Researcher: The target is a WYL domain-containing protein from Variovorax: MDTTSPPLDERLVTFTYRGWMFLCRAERIDDLTYRPVVRCQGRSDKPEDIELPDDTDNASYGTEAEALRHAEQQAVRWVHDRTSDGQGQM

The starting antibody Fv, numbered sequentially along each chain, is: VH: EVKLEESGGGLVQPGGSMKLSCATSGFTKDNYLIDWVRQSPEKGLEWVAEIFYPDDDQATYYAESVKGRFTISRDDSKRRVYLQMNTLRAEDTGIYYCTGQYLFGNYFQYWGQGTLVTVSA VL: DVVMTQTPLSLPVSLGNQASISCRSSQSFLNIYFDDFLHWYLQKPGQSPKLLIYKTSNRYSGVPDRFSGSGSGTDFTLKISRVEAEDLGVYFCSQLFNDPFTFGSGTKLEIK

Co-folded model of the target and the binder:
Amino acid sequence: MDTTSPPLDERLVTFTYRGWMFLCRAERIDDLTYRPVVRCQGRSDKPEDIELPDDTDNASYGTEAEALRHAEQQAVRWVHDRTSDGQGQM
Amino acid sequence: EVKLEESGGGLVQPGGSMKLSCATSGFTKDNYLIDWVRQSPEKGLEWVAEIFYPDDDQATYYAESVKGRFTISRDDSKRRVYLQMNTLRAEDTGIYYCTGQYLFGNYFQYWGQGTLVTVSA
Amino acid sequence: DVVMTQTPLSLPVSLGNQASISCRSSQSFLNIYFDDFLHWYLQKPGQSPKLLIYKTSNRYSGVPDRFSGSGSGTDFTLKISRVEAEDLGVYFCSQLFNDPFTFGSGTKLEIK
Repeated sequence: MDTTSPPLDERLVTFTYRGWMFLCRAERIDDLTYRPVVRCQGRSDKPEDIELPDDTDNASYGTEAEALRHAEQQAVRWVHDRTSDGQGQM
Repeated sequence: EVKLEESGGGLVQPGGSMKLSCATSGFTKDNYLIDWVRQSPEKGLEWVAEIFYPDDDQATYYAESVKGRFTISRDDSKRRVYLQMNTLRAEDTGIYYCTGQYLFGNYFQYWGQGTLVTVSA
Repeated sequence: DVVMTQTPLSLPVSLGNQASISCRSSQSFLNIYFDDFLHWYLQKPGQSPKLLIYKTSNRYSGVPDRFSGSGSGTDFTLKISRVEAEDLGVYFCSQLFNDPFTFGSGTKLEIK
């Protein structure tokens, strides 16, 4: 059983999307699985620190890279829900 | 290797319509964006529209100057992105580029060769 | 909108000399995260723009080391240490941080 918080050297990915700032990481759940964790830091002139709620079922993945890809999708969907000019058509 | 190829440009009268197409291939990551950027002598480079891949919400964004007149869309079975341009105006004249960016990059990494749109009476 | 102001608009230079192009944004990028969103493109005659420098100072694949970028906050600079004929064209800076994405008006590099 692992009681540690994420280590300081865990890969932390920073990016902005349409003026919103995000910190993304792949939190290790056990030896072989990771979950995406997304924190919104707000906009440049309006700082925040909000952990985004999960937006998919069973969000765990077999690699850190896979979890990070899903973290960025989660962040982007969060922004889209607030700012999009329209939803694309399929 | 990522490839982007635009088509569909030409001469059109003010008030007319035109649909541009961008053939896309070679993206190696799931999360990328396709943008239309146009270039004119008077305004230089101007971002026009964006569509996000691959999520199922397919959110779109438009420059204020084209909002309500242009529609970006995609057909994944054909690997194409489209720009439907309605109610065209002389100021829409320019070379239209299809561009690509990966999400964490935030830069237009890939550019097509462009297609010329001329809106003239 | 973030306005990107480039100077000079035209830059005649002798081959082998240094060239320096300035880009100033109307909004500050004073956080380390924001320095990562200023980019430079080169458009050679008859071609589409191509990425040259990304995130202020990183050379894109295939870009010679005579190109360097620097800056922070509102002031950014592209330098070419020894200009070659293949470097001629129009240089654009851009920001893809705030909606809408914006470009500078361009700096035309040409031979004296």

Modeller: All structures and binding changes here come from computed predictions for each variant, not from measurements.

Researcher: What happens with heavy-chain F104→Y?

Modeller: It ranks far worse than the start, which remains the current lead. In CDR-H3, the phenylalanine rests against target V13, F15 and E72. With tyrosine, the antibody cannot be placed reliably. An added hydroxyl may be hard to accommodate in that largely nonpolar patch.

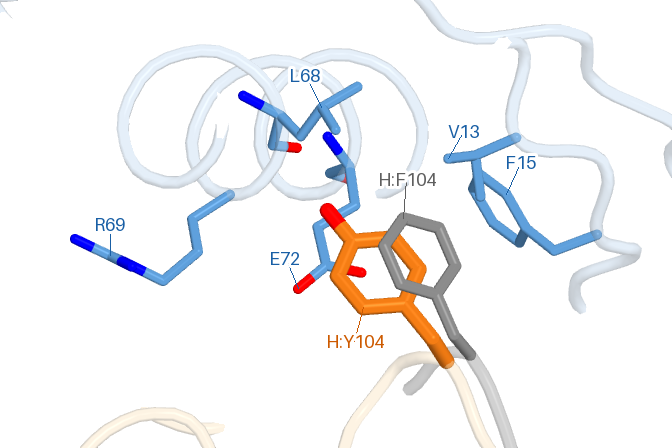
Heavy-chain F104→Y is overlaid on the earlier pose, with the old side chain gray, the new one orange, and target residues including V13, F15 and E72 blue. Dashes in these pictures mark polar contacts in a single prediction; the description keeps to bonds found in a majority of the models.

Researcher: And its neighbour, heavy-chain L103→K?

Modeller: That is predicted to diminish binding, so leucine stays. It nestles among target F15, Y17, E72 and V76. With lysine, the antibody docks differently, and the new side chain hydrogen-bonds to target T83 and the backbone of H80. A charged group probably suits the original, mostly hydrophobic site poorly, even with an acid nearby.

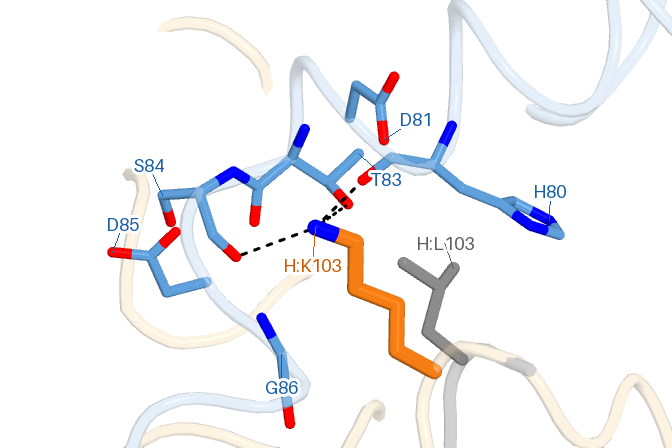
Heavy-chain L103→K appears near target H80 and T83, with the old binder laid onto the new pose.

Researcher: How does heavy-chain F52→G fare?

Modeller: It ranks better and becomes the current lead. The CDR-H2 ring lies against target V76 and H80, whereas glycine makes no lasting contact. Heavy-chain F104 now also reaches target Y17 and V76, although heavy-chain N31 loses its hydrogen bonds to target E72 and Q73. Removing one ring may let the other settle more fully.

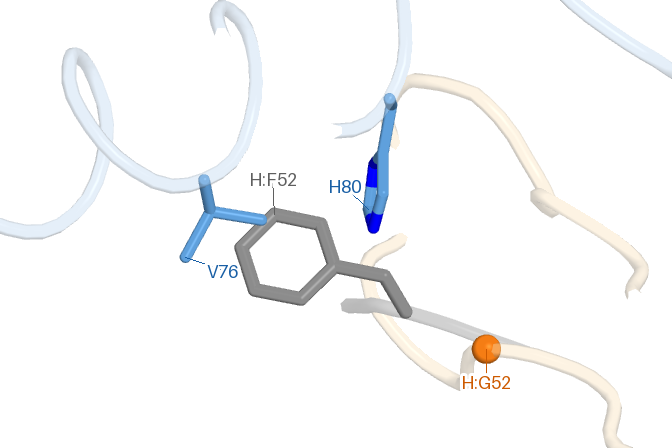
Heavy-chain F52→G is shown beside target V76 and H80.

Researcher: What about light-chain N31→D?

Modeller: This candidate ranks worse and is dropped. The CDR-L1 asparagine touches target M21, while aspartate holds no contact, perhaps because its charge favors water over a methionine surface. Nearby, light-chain Y33 comes away from target L23, and light-chain F34 from target F15.

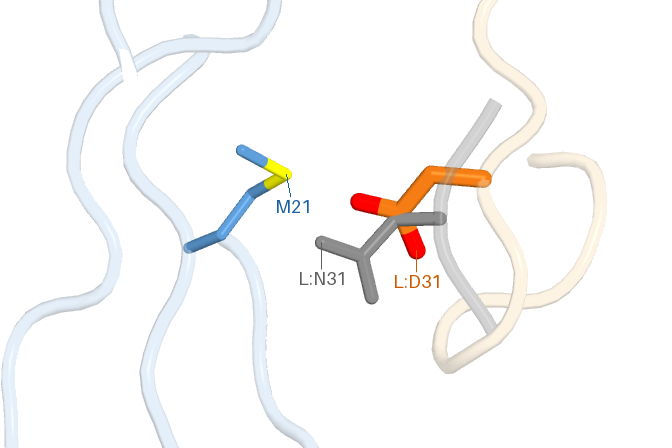
Light-chain N31→D is drawn with target M21.

Researcher: Suppose light-chain F34→Y and N98→R come together?

Modeller: Predicted binding diminishes sharply, and neither is kept. Light-chain F34 sits against target T14, F15, M21 and F22, while light-chain N98, in CDR-L3, hydrogen-bonds to target R43. The candidate has no dependable docking. A buried hydroxyl or repulsion between arginines could be responsible, but the pair cannot be separated.

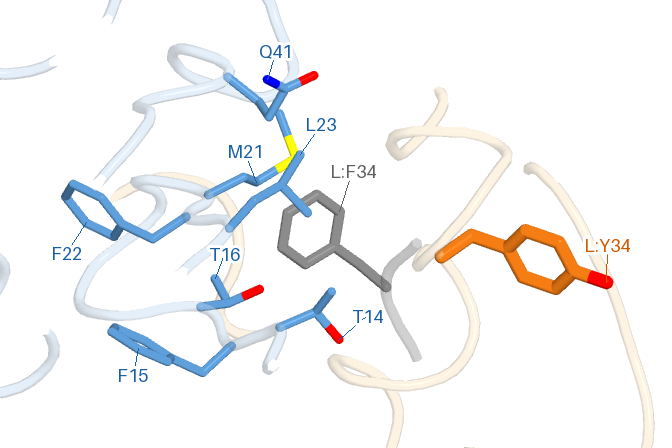
Light-chain F34→Y is overlaid on the earlier pose near target T14, F15, M21 and F22.

Researcher: What of heavy-chain G52→F and F104→G, with light-chain I32→G and Y33→F?

Modeller: Together they are predicted to boost binding, and all four enter the current lead. The restored heavy-chain F52 meets target Q73 and V76, while heavy-chain G104 gives up the ring's broad packing and only grazes target F15 and T16. Light-chain position 33 trades target L23 and a backbone hydrogen bond to T14 for contact with M21. Light-chain position 32 has no firm contact either way.

The pose shifts, letting heavy-chain D30 form a salt bridge with target R69 and heavy-chain N31 bond to that arginine's backbone, while heavy-chain D57 leaves target H80. One ring between heavy-chain positions 52 and 104 may fit better than two, though no single edit can take credit.

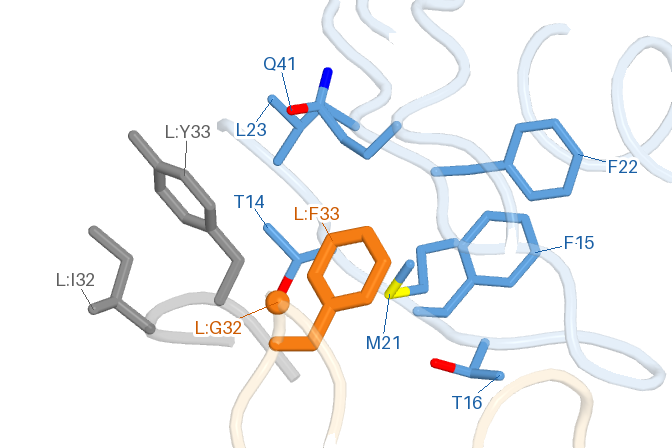
Light-chain Y33→F and I32→G are shown with target T14, M21 and L23.

Researcher: How about heavy-chain D57→G and L103→F, plus light-chain F33→S and D99→S?

Modeller: The combination ranks far worse and is discarded. In the current lead, heavy-chain L103 fills the patch around target Y17, heavy-chain D57 skims target R77, light-chain F33 covers target M21, and light-chain D99 pairs with target R18. No trustworthy arrangement emerges afterward. Crowding, lost packing and a missing salt bridge are all plausible causes.

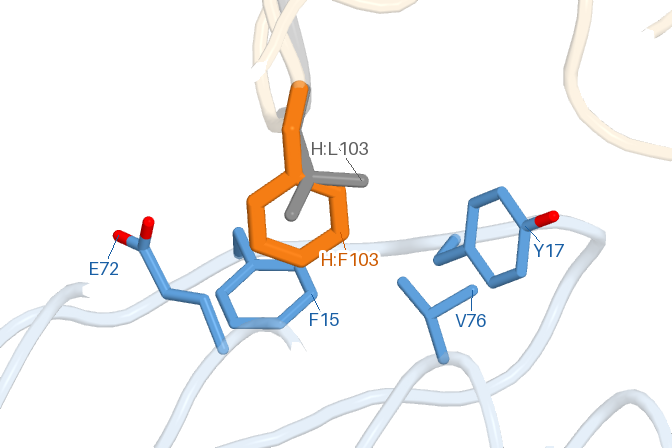
Heavy-chain L103→F is overlaid on the earlier pose among target F15, Y17, E72 and V76.

Researcher: And heavy-chain P54→G with light-chain F97→L?

Modeller: This pair ranks better, giving a new current lead. Both positions actually lose contact. Proline leans on target Q73, which glycine only brushes. Phenylalanine lies against target T16, G19 and S44, with a backbone hydrogen bond to G19, whereas leucine just skims R18, G19 and R43.

However, heavy-chain D55 gains a salt bridge to target R69 and a hydrogen bond to Q73. Glycine may free CDR-H2 to bring that acid toward the target helix, although neither edit is seen alone.

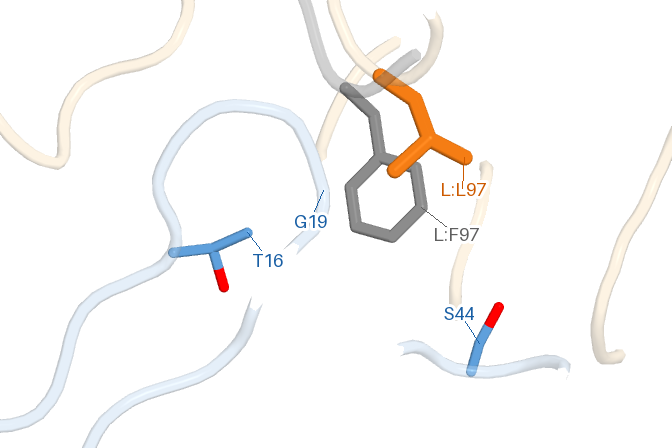
Light-chain F97→L appears beside target T16, G19 and S44.

Researcher: What does heavy-chain G104→E do?

Modeller: It greatly diminishes predicted binding, so glycine stays. Glycine sits lightly by target F15 and T16, while glutamate finds no stable partner and the antibody docks differently. Given the tyrosine result, this site may tolerate a nonpolar ring or no side chain more readily than a polar tip.

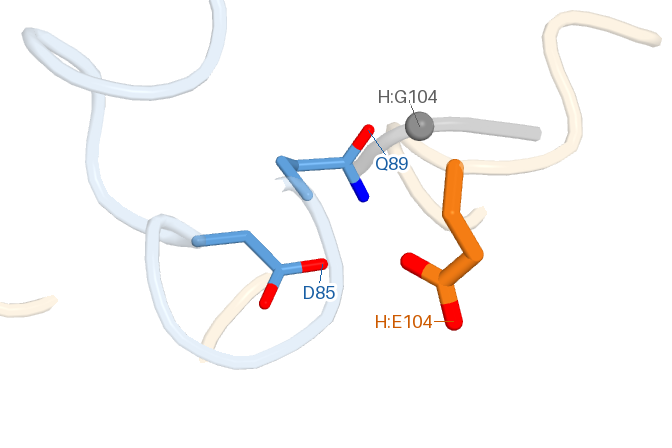
Heavy-chain G104→E is shown with target D85 and Q89, with the old binder laid onto the new pose.

Researcher: What about light-chain F34→G and N98→Y?

Modeller: The ranking is essentially unchanged, and the current lead stands. Light-chain F34 has no persistent contact by now, and glycine has none either. Tyrosine replaces the hydrogen bond to target R43 with packing against it. Light-chain N31 gains a hydrogen bond to target T16, and light-chain F33 exchanges target S44 for T14. These trades may cancel out.

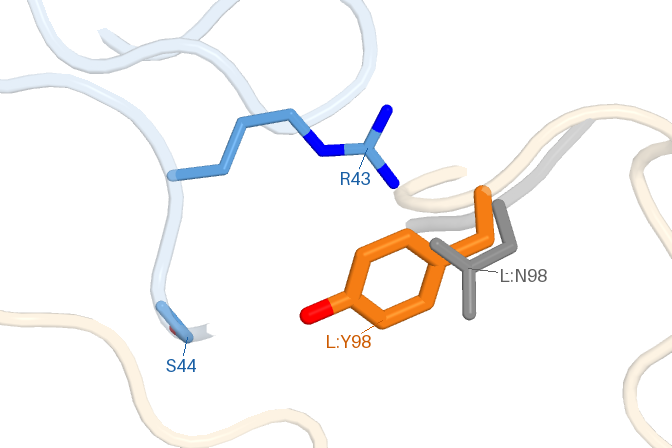
Light-chain N98→Y is drawn near target R43 and S44.

Researcher: How do heavy-chain D30→Q, N31→L, D57→Q and N106→I fare?

Modeller: They rank far worse, and none is retained. Heavy-chain D30 and D57 lose their salt bridges to target R69 and R77, respectively. Leucine still touches target Q73 but cannot reproduce asparagine's hydrogen bonds to the helix, and isoleucine loses the bond to the target T16 backbone.

In the shifted pose, heavy-chain Q57 bonds to target H80 and Q87, but heavy-chain D55 loses its links to target R69 and Q73. The new contacts apparently cannot replace that polar network.

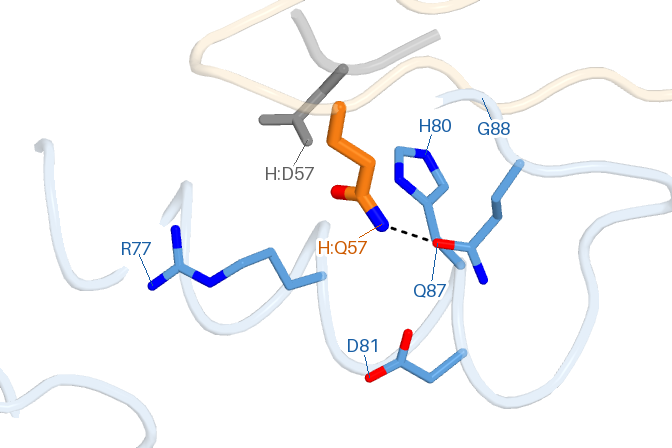
Heavy-chain D57→Q appears near target R77, H80 and Q87, with the old binder laid onto the new pose.

Researcher: And heavy-chain L33→F with light-chain F29→L, D35→N and N98→Y?

Modeller: That candidate ranks about level, so the current lead holds. Either side chain at heavy-chain position 33 rests on target Y17. Light-chain position 29 loses target S44, and light-chain position 35 remains unengaged. The new tyrosine only grazes target R43 and S44, giving up the R43 hydrogen bond. Fresh contacts from light-chain N31 to target T16 and M21 may compensate.

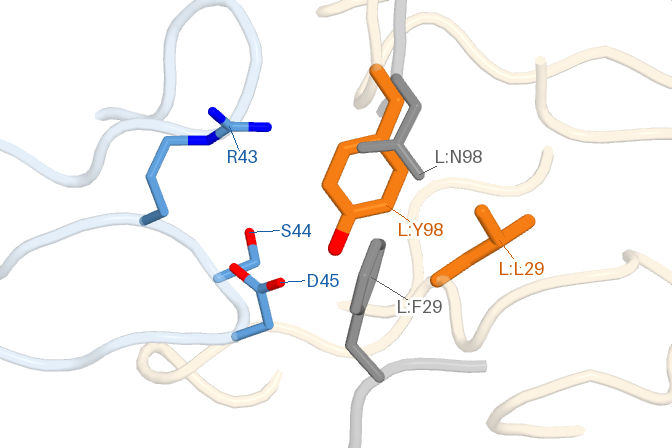
Light-chain N98→Y and F29→L are shown with target R43, S44 and D45.

Researcher: What comes of heavy-chain F52→W with light-chain F33→G?

Modeller: Binding is predicted to diminish, so both are set aside. Tryptophan keeps target V76 but contacts H80 instead of Q73, and glycine gives up target M21 and S44. The antibody shifts, separating heavy-chain D30 and N31 from target R69. The bulkier ring, the lost light-chain packing or both could drive that movement.

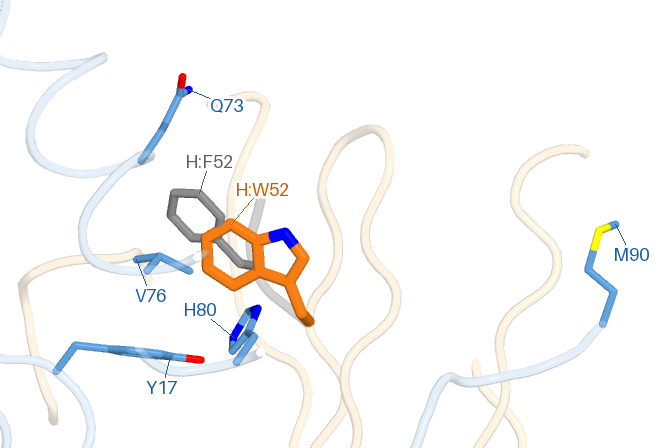
Heavy-chain F52→W is drawn among target Q73, V76 and H80.

Researcher: How about heavy-chain L33→F with light-chain Y60→A, N98→Y and F101→Y?

Modeller: Predicted binding hardly moves, and the edits are not adopted. Heavy-chain position 33 again keeps target Y17, and light-chain position 60 has no regular partner before or after. Light-chain position 98 switches its hydrogen bond from target R43 to S44. Light-chain Y101 retains the ring's contact with target R18 and adds a hydrogen bond, without evident benefit in this combination.

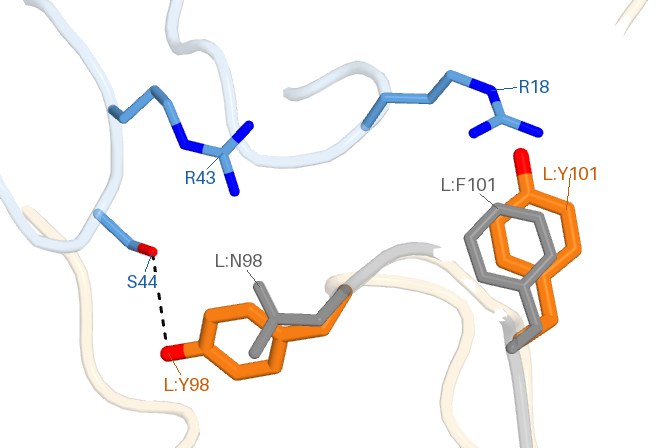
Light-chain F101→Y and N98→Y appear with target R18, R43 and S44.

Researcher: And heavy-chain E50→V?

Modeller: It ranks far worse, so glutamate stays. This CDR-H2 acid forms a salt bridge with target R18, which the shorter, uncharged valine scarcely reaches. Few other contacts change, suggesting that the charge pair itself matters greatly.

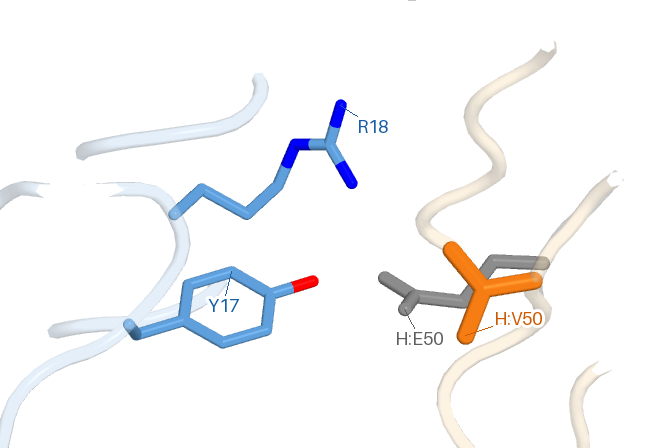
Heavy-chain E50→V is shown beside target Y17 and R18.

Researcher: Which design is best overall?

Modeller: The current lead, which ranks far better than the start and has a confidently predicted interface. It carries heavy-chain P54→G and F104→G, plus light-chain I32→G, Y33→F and F97→L, with heavy-chain F52 restored.

Its sequence is: VH: EVKLEESGGGLVQPGGSMKLSCATSGFTKDNYLIDWVRQSPEKGLEWVAEIFYGDDDQATYYAESVKGRFTISRDDSKRRVYLQMNTLRAEDTGIYYCTGQYLGGNYFQYWGQGTLVTVSA VL: DVVMTQTPLSLPVSLGNQASISCRSSQSFLNGFFDDFLHWYLQKPGQSPKLLIYKTSNRYSGVPDRFSGSGSGTDFTLKISRVEAEDLGVYFCSQLLNDPFTFGSGTKLEIK

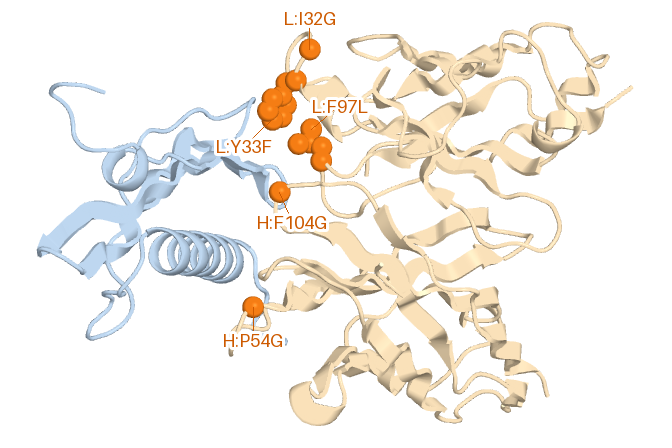
The whole final complex shows the target in pale blue, the binder in pale orange, and side chains that differ from the start as orange spheres.

Researcher: What does this target want from a binder?

Modeller: The predictions favor acids facing its arginines: heavy-chain E50 and light-chain D99 at target R18, heavy-chain D30 and D55 at target R69, and heavy-chain D57 at target R77. Only heavy-chain E50 is supported by an isolated edit. Heavy-chain N31 and N106 add hydrogen bonds through their amides.

They also favor moderate hydrophobic bulk, with heavy-chain L103 against target F15, Y17 and V76, and light-chain F33 against target M21. Phenylalanine at heavy-chain position 52 works alongside glycines at heavy-chain positions 54 and 104. Heavy-chain position 33 appears to accept leucine or phenylalanine, and light-chain position 98 asparagine or tyrosine.

The predictions disfavor lysine at heavy-chain position 103, tyrosine or glutamate at heavy-chain position 104, aspartate at light-chain position 31, and stripping away the acids and amides that engage the target's arginines and helix.